# A minibinder against a Cytophagales DUF559 protein

The starting design was a 69-residue minibinder that laid two helices against its target, a DUF559 domain-containing protein from Cytophagales.

Target: MSQLIHNRKHMEAVRRDLRKGPTDAEARLWERLRNSQLLGRKFRRQHSVGMYVLDFYCPAERLAVEVDGSAHAPAEARQHDAERDATLAQLAIHTLRVTNNEVEMDIDAVLAKIIACFSR

Starting design: DRLERLEEIYEGLMQRAIEYFLGQLAAVRAAARETGDEAEARRIERELTAQAKRTYEALDRRHEELVAQ

A model of the two together, with the target as the first chain:
């Protein structure tokens, strides 16, 4: 009886996701980082540094937080990420990578990982 | 308002310093590809890294001093 309604709502959600910019996980994490609410640290989203765009960046800690969309990323993509992270680390920018699933399943654990990176 | 202004200045200076050193690293790596001299490139990269850290520390120290006033 309600199968047609469920199928319609599912397709509407899929279409909405395809048109979106930042992921839902990124949006959820931003709501917890914005307005310096995480131990007084200011975060910026989609922060540019040179040719890199960082999902979230805390200038006071020189900490980047990246929300990866795929746990099954190809080896070439993982190598590019590692090279990017190493270059930023040479310049004292630390990168924490978390997955969409980690944010969706337990955002408080993600926030704890971020806090653990604070050194200043 | 004063603290917000100081933060904006600090973030701007730090951003420019980071971008400067990223540019210098890219130039060193490009030169190494042409010459093949990877040992020289690594030496220069270590010097750039040390210089960057000194620059960041100076910016941090100045910002802390101004905030404390």
């Amino acid at each position: 009886m309600s199968q047609l309604i469920h199928n319609r709502k599912h397709m509407e959600a899929v279409r909405r996701d395809l048109r979106k910019g930042p992921t839902d996980a990124e949006a959820r994490l931003w709501e917890r980082l914005r307005n310096s609410q995480l131990l007084g640290r200011k975060f910026r989203r989609q922060h540019s540094v040179g040719m890199y765009v960082l999902d979230f960046y805390c200038p006071a800690e020189r900490l980047a937080v990246e929300v990866d969309g795929s746990a099954h990323a190809p080896a070439e993509a993982r190598q590019h990420d590692a090279e990017r992270d190493a270059t930023l680390a040479q310049l004292a920018i630390h990168t924490l990578r978390v997955t969409n699933n980690e944010v969706e399943m337990d955002i408080d654990a993600v926030l704890a990982k971020i806090i653990a990176c604070f050194s200043r | 308002d004063r603290l917000e202004r100081l933060e904006e200045i600090y973030e701007g200076l730090m951003q420019r310093a980071i971008e400067y050193f990223l540019g210098q690293l890219a130039a060193v790596r490009a030169a190494a590809r042409e010459t093949g001299d990877e040992a020289e490139a690594r030496r220069i990269e270590r010097e750039l890294t040390a210089q960057a850290k000194r620059t960041y520390e100076a910016l941090d120290r100045r910002h802390e001093e101004l905030v404390a006033q």

On the first helix, Ile18, Phe21, Leu22 and Leu25 covered a hydrophobic patch formed by target Val49, Tyr52, Leu91 and Ile93, flanked by polar contacts from Glu11, Gln15 and Arg29. The second helix contributed Glu45, Tyr56 and Asp60.

Binding was never measured; every structure and effect here came from a prediction model. Each mutant was compared with the incumbent, the best design up to that point.

## Gln15Leu/Phe21Tyr/Tyr56Phe

Gln15 hydrogen-bonded to target His47 and the Ser48 backbone, and Phe21 rested on Leu91. Tyr56 touched target Arg62, Leu91 and Ala92, hydrogen-bonding to the Leu91 backbone. The predicted effect was strongly negative, leaving no reliable pose. Lost hydrogen bonds may have contributed, but no single substitution could be blamed.

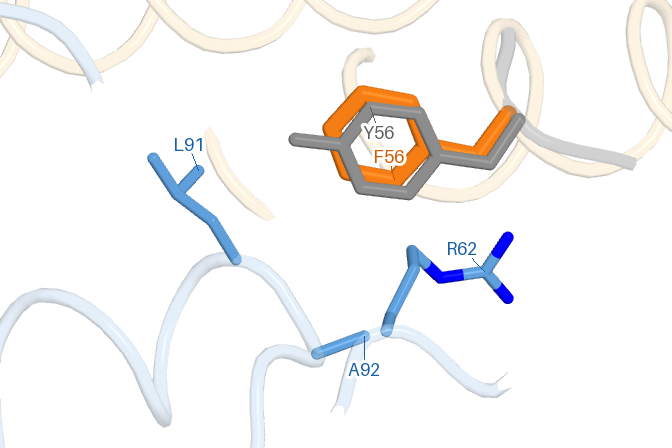
Tyr56Phe beside target Arg62, Leu91 and Ala92, with the old side chain gray, the new one orange and target residues blue. In every panel, a dashed line is a polar contact in that particular model; the discussion ignores those that don't recur across predictions.

## Glu11Asn/Leu22Phe/Leu25Asp

Glu11 formed salt bridges with target Lys42 and Arg44, Leu22 lay against Val49, Tyr52 and Leu91, and Leu25 met Leu91. This mutant was predicted to impair binding severely and could not be placed with confidence. Lost charge pairing, crowding and a carboxylate against hydrophobic surface were all plausible causes.

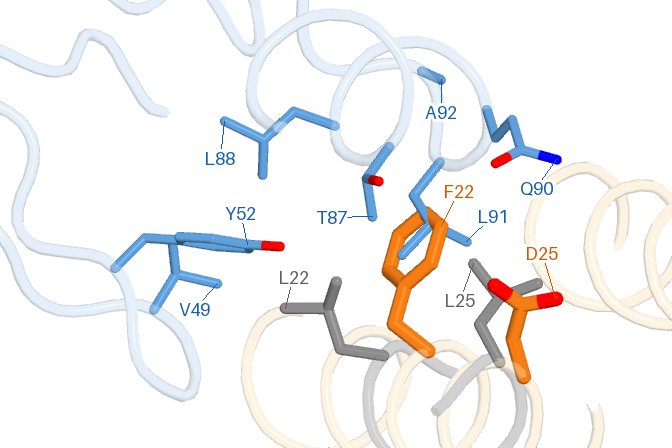
Leu22Phe/Leu25Asp, overlaid on the incumbent's pose, near target Val49, Tyr52 and Leu91.

## Glu8Arg

Glu8 had no lasting contact with the target. Reversing its charge was predicted to leave binding about the same. Arg8 found no partner either, although Glu11 lost target Lys42 and Ile18 lost Val49.

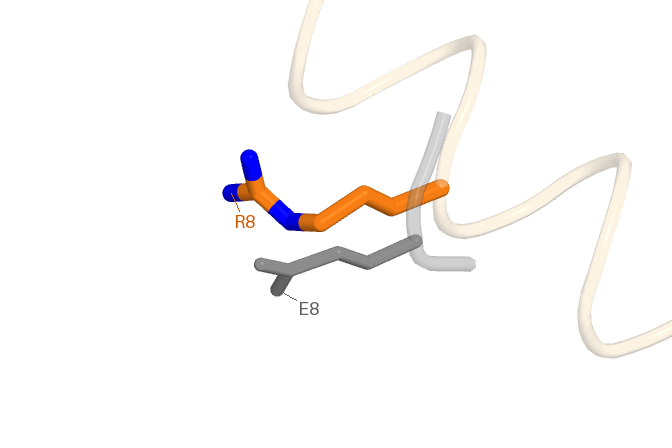
Glu8Arg, with no target residue close enough to draw.

## Leu25Lys

Leu25, which leaned on target Leu91, now changed alone. The predicted effect was large and negative, and no dependable pose emerged. Burying a charge beside that leucine was probably costly.

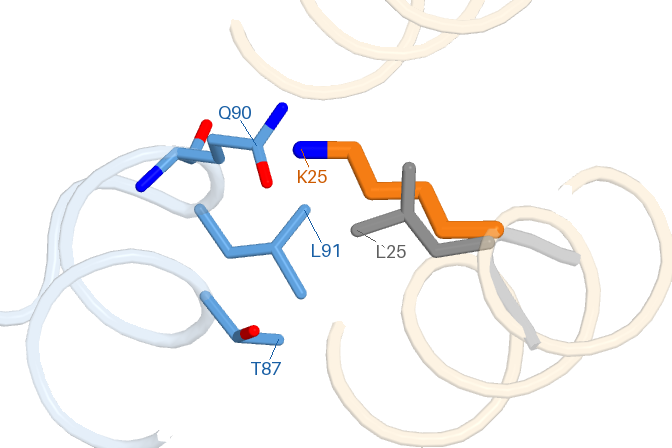
Leu25Lys, overlaid on the incumbent's pose, near target Thr87, Gln90 and Leu91.

## Arg29Ala

Arg29 hydrogen-bonded to target Thr87 and Gln90. Truncating it was predicted to impair binding greatly. The model found no convincing placement, suggesting that this polar contact helped anchor the helix.

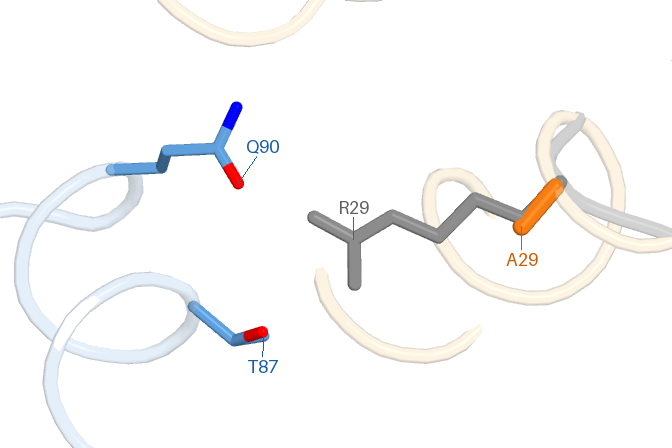
Arg29Ala, overlaid on the incumbent's pose, beside target Thr87 and Gln90.

## Ala26Ile

Ala26 made no consistent target contact. Isoleucine was predicted to improve binding, and this mutant became the incumbent. Ile26 reached target Met51, plausibly extending the hydrophobic interface. Elsewhere, Tyr10 gained a hydrogen bond to target Arg120, Leu25 met Gln90, and Ile18 traded Val49 for Leu91, which Phe21 released.

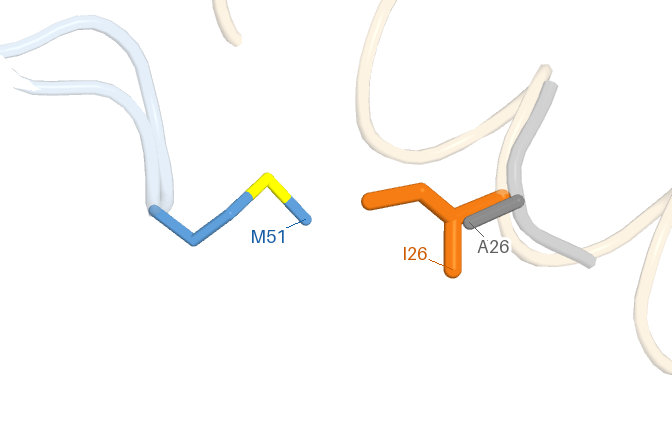
Ala26Ile beside target Met51.

## Ile18Pro/Leu25Gln/Arg29Leu

Ile18 touched target Leu91 and Ile93, Leu25 touched Gln90, and Arg29 bonded to Thr87 and Gln90. Together, the substitutions had a strongly negative predicted effect, with no trustworthy pose. Proline can break a helix, glutamine is polar and leucine's side chain cannot hydrogen-bond, so each was suspect.

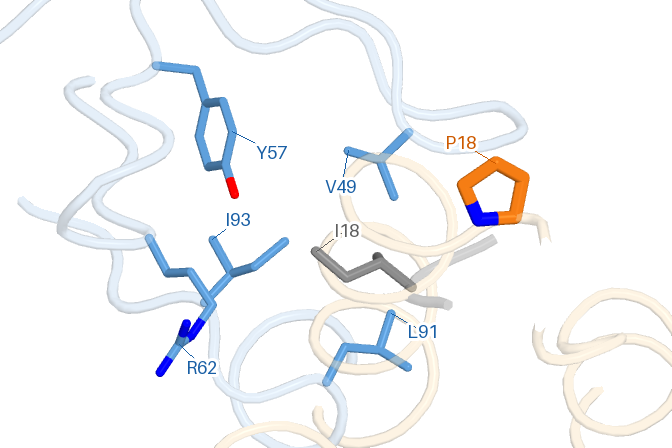
Ile18Pro, overlaid on the incumbent's pose, near target Val49, Leu91 and Ile93.

## Glu4Asp

Glu4 lay away from the interface. The predicted effect of shortening it was neutral. Asp4 kept the charge and likewise engaged nothing on the target.

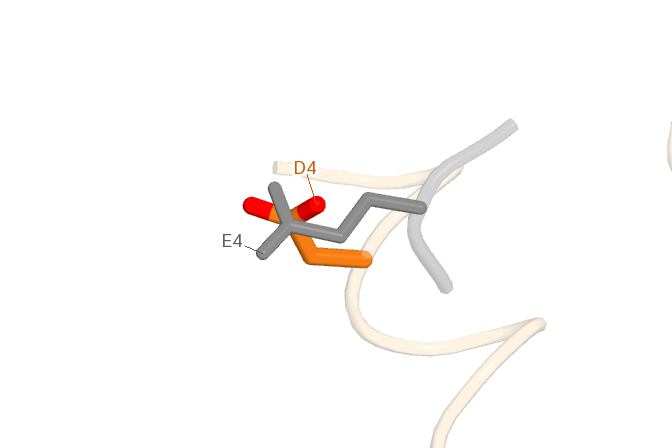
Glu4Asp, with no target residue in range.

## Ala17Val/Ile26Ala/Thr55Ile

Of these binder residues, only Ile26 had a steady target partner, Met51. Predicted binding hardly changed, and the incumbent stayed. None of the new side chains engaged the target, but Ile18 regained Val49 and Phe21 regained Leu91. The Met51 contact thus seemed dispensable in this combination, perhaps because other packing compensated.

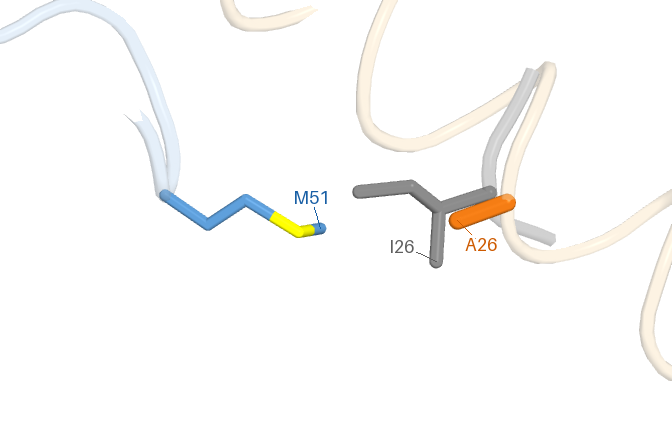
Ile26Ala beside target Met51.

## Gln15Leu

This time Gln15, bonded to target His47 and the Ser48 backbone, was replaced alone. The predicted effect was sharply negative. Leu15 still touched His47 but made neither hydrogen bond, and the binder's links to target Arg120 disappeared. Packing apparently could not replace polar pairing here.

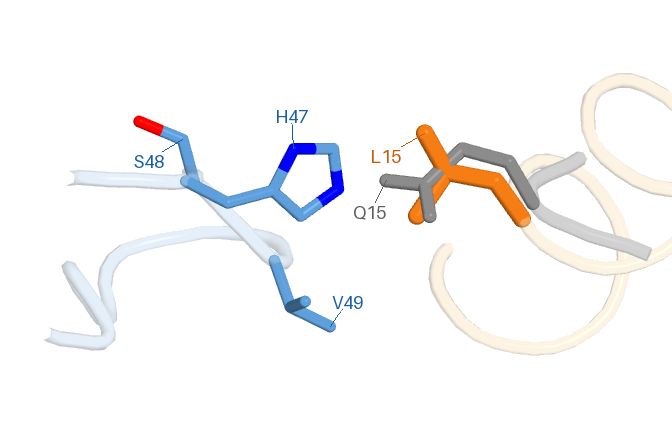
Gln15Leu near target His47, Ser48 and Val49.

## Glu4Asp/Tyr10Arg/Gln51Glu

Tyr10 hydrogen-bonded to target Arg120, while the binder's Glu4 and Gln51 had no regular partners. The combination was predicted to improve binding and became the incumbent. Arg10 only grazed target Ala60, and Asp4 and Glu51 stayed free. Binder Lys53 gained target Ala92, while binder Asp60 lost its salt bridge to Arg120. These contacts did not explain the gain, and no substitution could be credited alone.

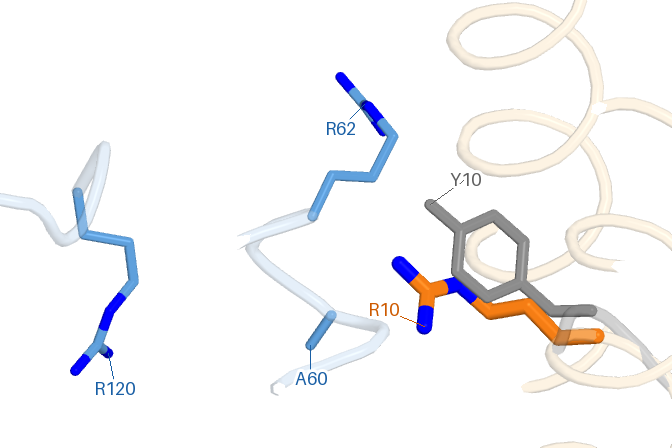
Tyr10Arg near target Ala60, Arg62 and Arg120.

## Glu45Asp

Glu45 hydrogen-bonded to target Gln90. Removing one methylene was predicted to impair binding substantially. Asp45 kept the bond, but binder Thr49 lost its hydrogen bond to the Gln90 backbone, Lys53 left Ala92 and Tyr56 left Arg62. Binder Arg10 also neared the like-charged target Arg62. The shorter reach may have pulled the second helix out of position.

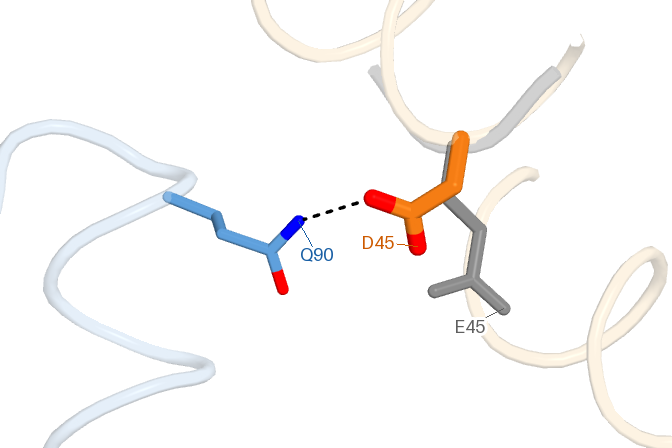
Glu45Asp beside target Gln90, with the old binder overlaid on the new pose.

## Leu22Ser

In the incumbent, Leu22 bridged target Val49 and Leu91. Serine had a large negative predicted effect. It retained only Leu91, while Glu19 lost its hold on target Val49 and Gly50, and Glu11 lost Lys42. A small polar side chain probably left the hydrophobic center underfilled.

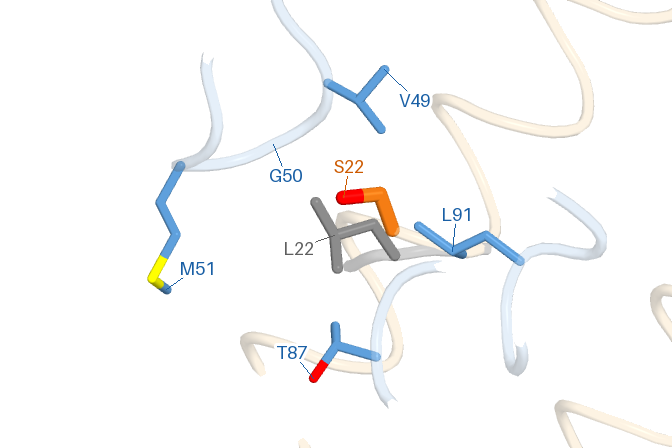
Leu22Ser near target Val49, Met51 and Leu91.

## Arg29Ala, on the updated incumbent

Arg29 still bonded to target Thr87 and Gln90. Alanine was again predicted to impair binding heavily. Ala29 reached neither residue, and Glu45 also lost Gln90, suggesting that position 29 supported the surrounding polar network.

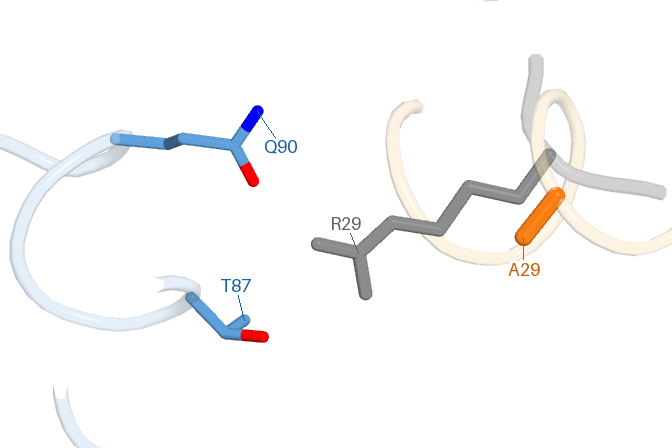
Arg29Ala beside target Thr87 and Gln90.

## Arg29Lys

The same arginine, with its bonds to target Thr87 and Gln90, next became lysine. The predicted effect was positive, making this the incumbent. Lys29 kept the Gln90 hydrogen bond and lay against Thr87, while Leu22 gained target Tyr52 and Leu25 gained Leu91. The slimmer side chain may have let the helix settle closer while preserving the polar link that alanine lacked.

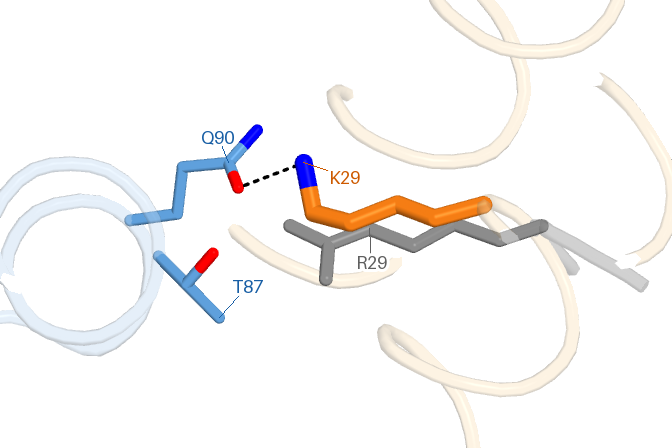
Arg29Lys beside target Thr87 and Gln90.

## Gln15Glu/Ile18Thr/Ile26Met

Gln15 bonded to target His47 and Ser48, Ile18 touched Ile93, and Ile26 touched Met51. The predicted effect was roughly neutral, so the incumbent remained. Glu15 instead formed a salt bridge with target Arg44, Thr18 hydrogen-bonded to Arg62 and touched Leu91, and Met26 kept Met51. New polar pairings may have offset the losses, which included Tyr56's bond to the target Leu91 backbone.

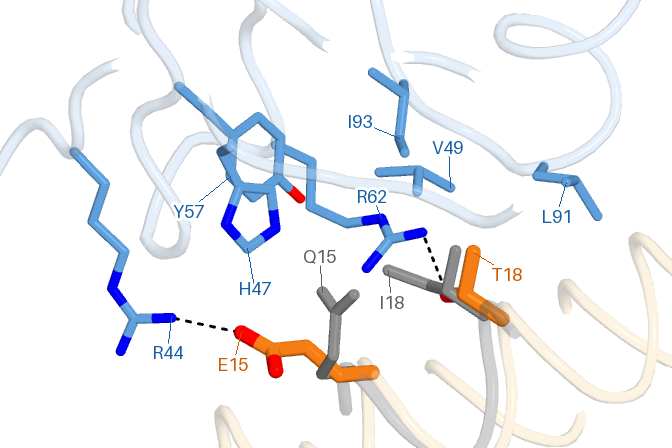
Gln15Glu/Ile18Thr near target Arg44, His47, Arg62 and Leu91.

## What this target wanted

The best design carried Glu4Asp/Tyr10Arg/Ala26Ile/Arg29Lys/Gln51Glu. It had a confidently modelled interface and was predicted to bind far better than the start.

Final design: DRLDRLEEIREGLMQRAIEYFLGQLIAVKAAARETGDEAEARRIERELTAEAKRTYEALDRRHEELVAQ

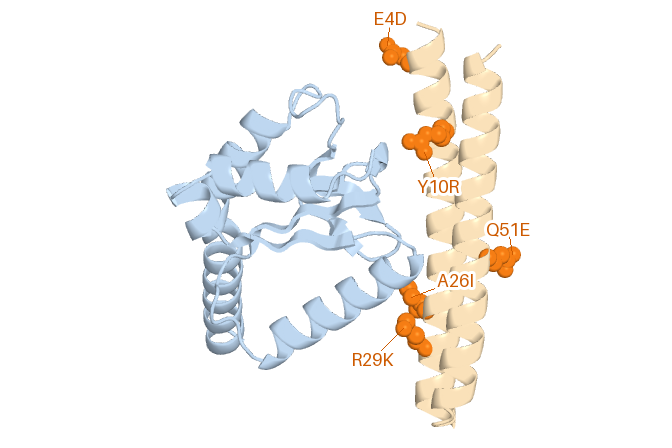
The final complex, with the target pale blue, the binder pale orange and side chains differing from the start as orange spheres.

The predictions favored a hydrophobic center, with binder Leu22 and Leu25 covering the patch around target Val49, Tyr52 and Leu91. Ile26 against target Met51 helped, though it was not essential in every combination. Glu11, Ile18, Phe21 and Tyr56 also sat in the final interface, but were never changed alone.

At the edges, the predictions favored polar side chains with enough reach. Target Gln90 was best served by lysine at binder position 29 and glutamate at 45. Position 15 suited glutamine facing target His47 and Ser48, with glutamate tolerated in one combination.

The choices predicted to be worth avoiding were serine at 22, a charge at 25, leucine at 15, alanine at 29 and the shorter aspartate at 45.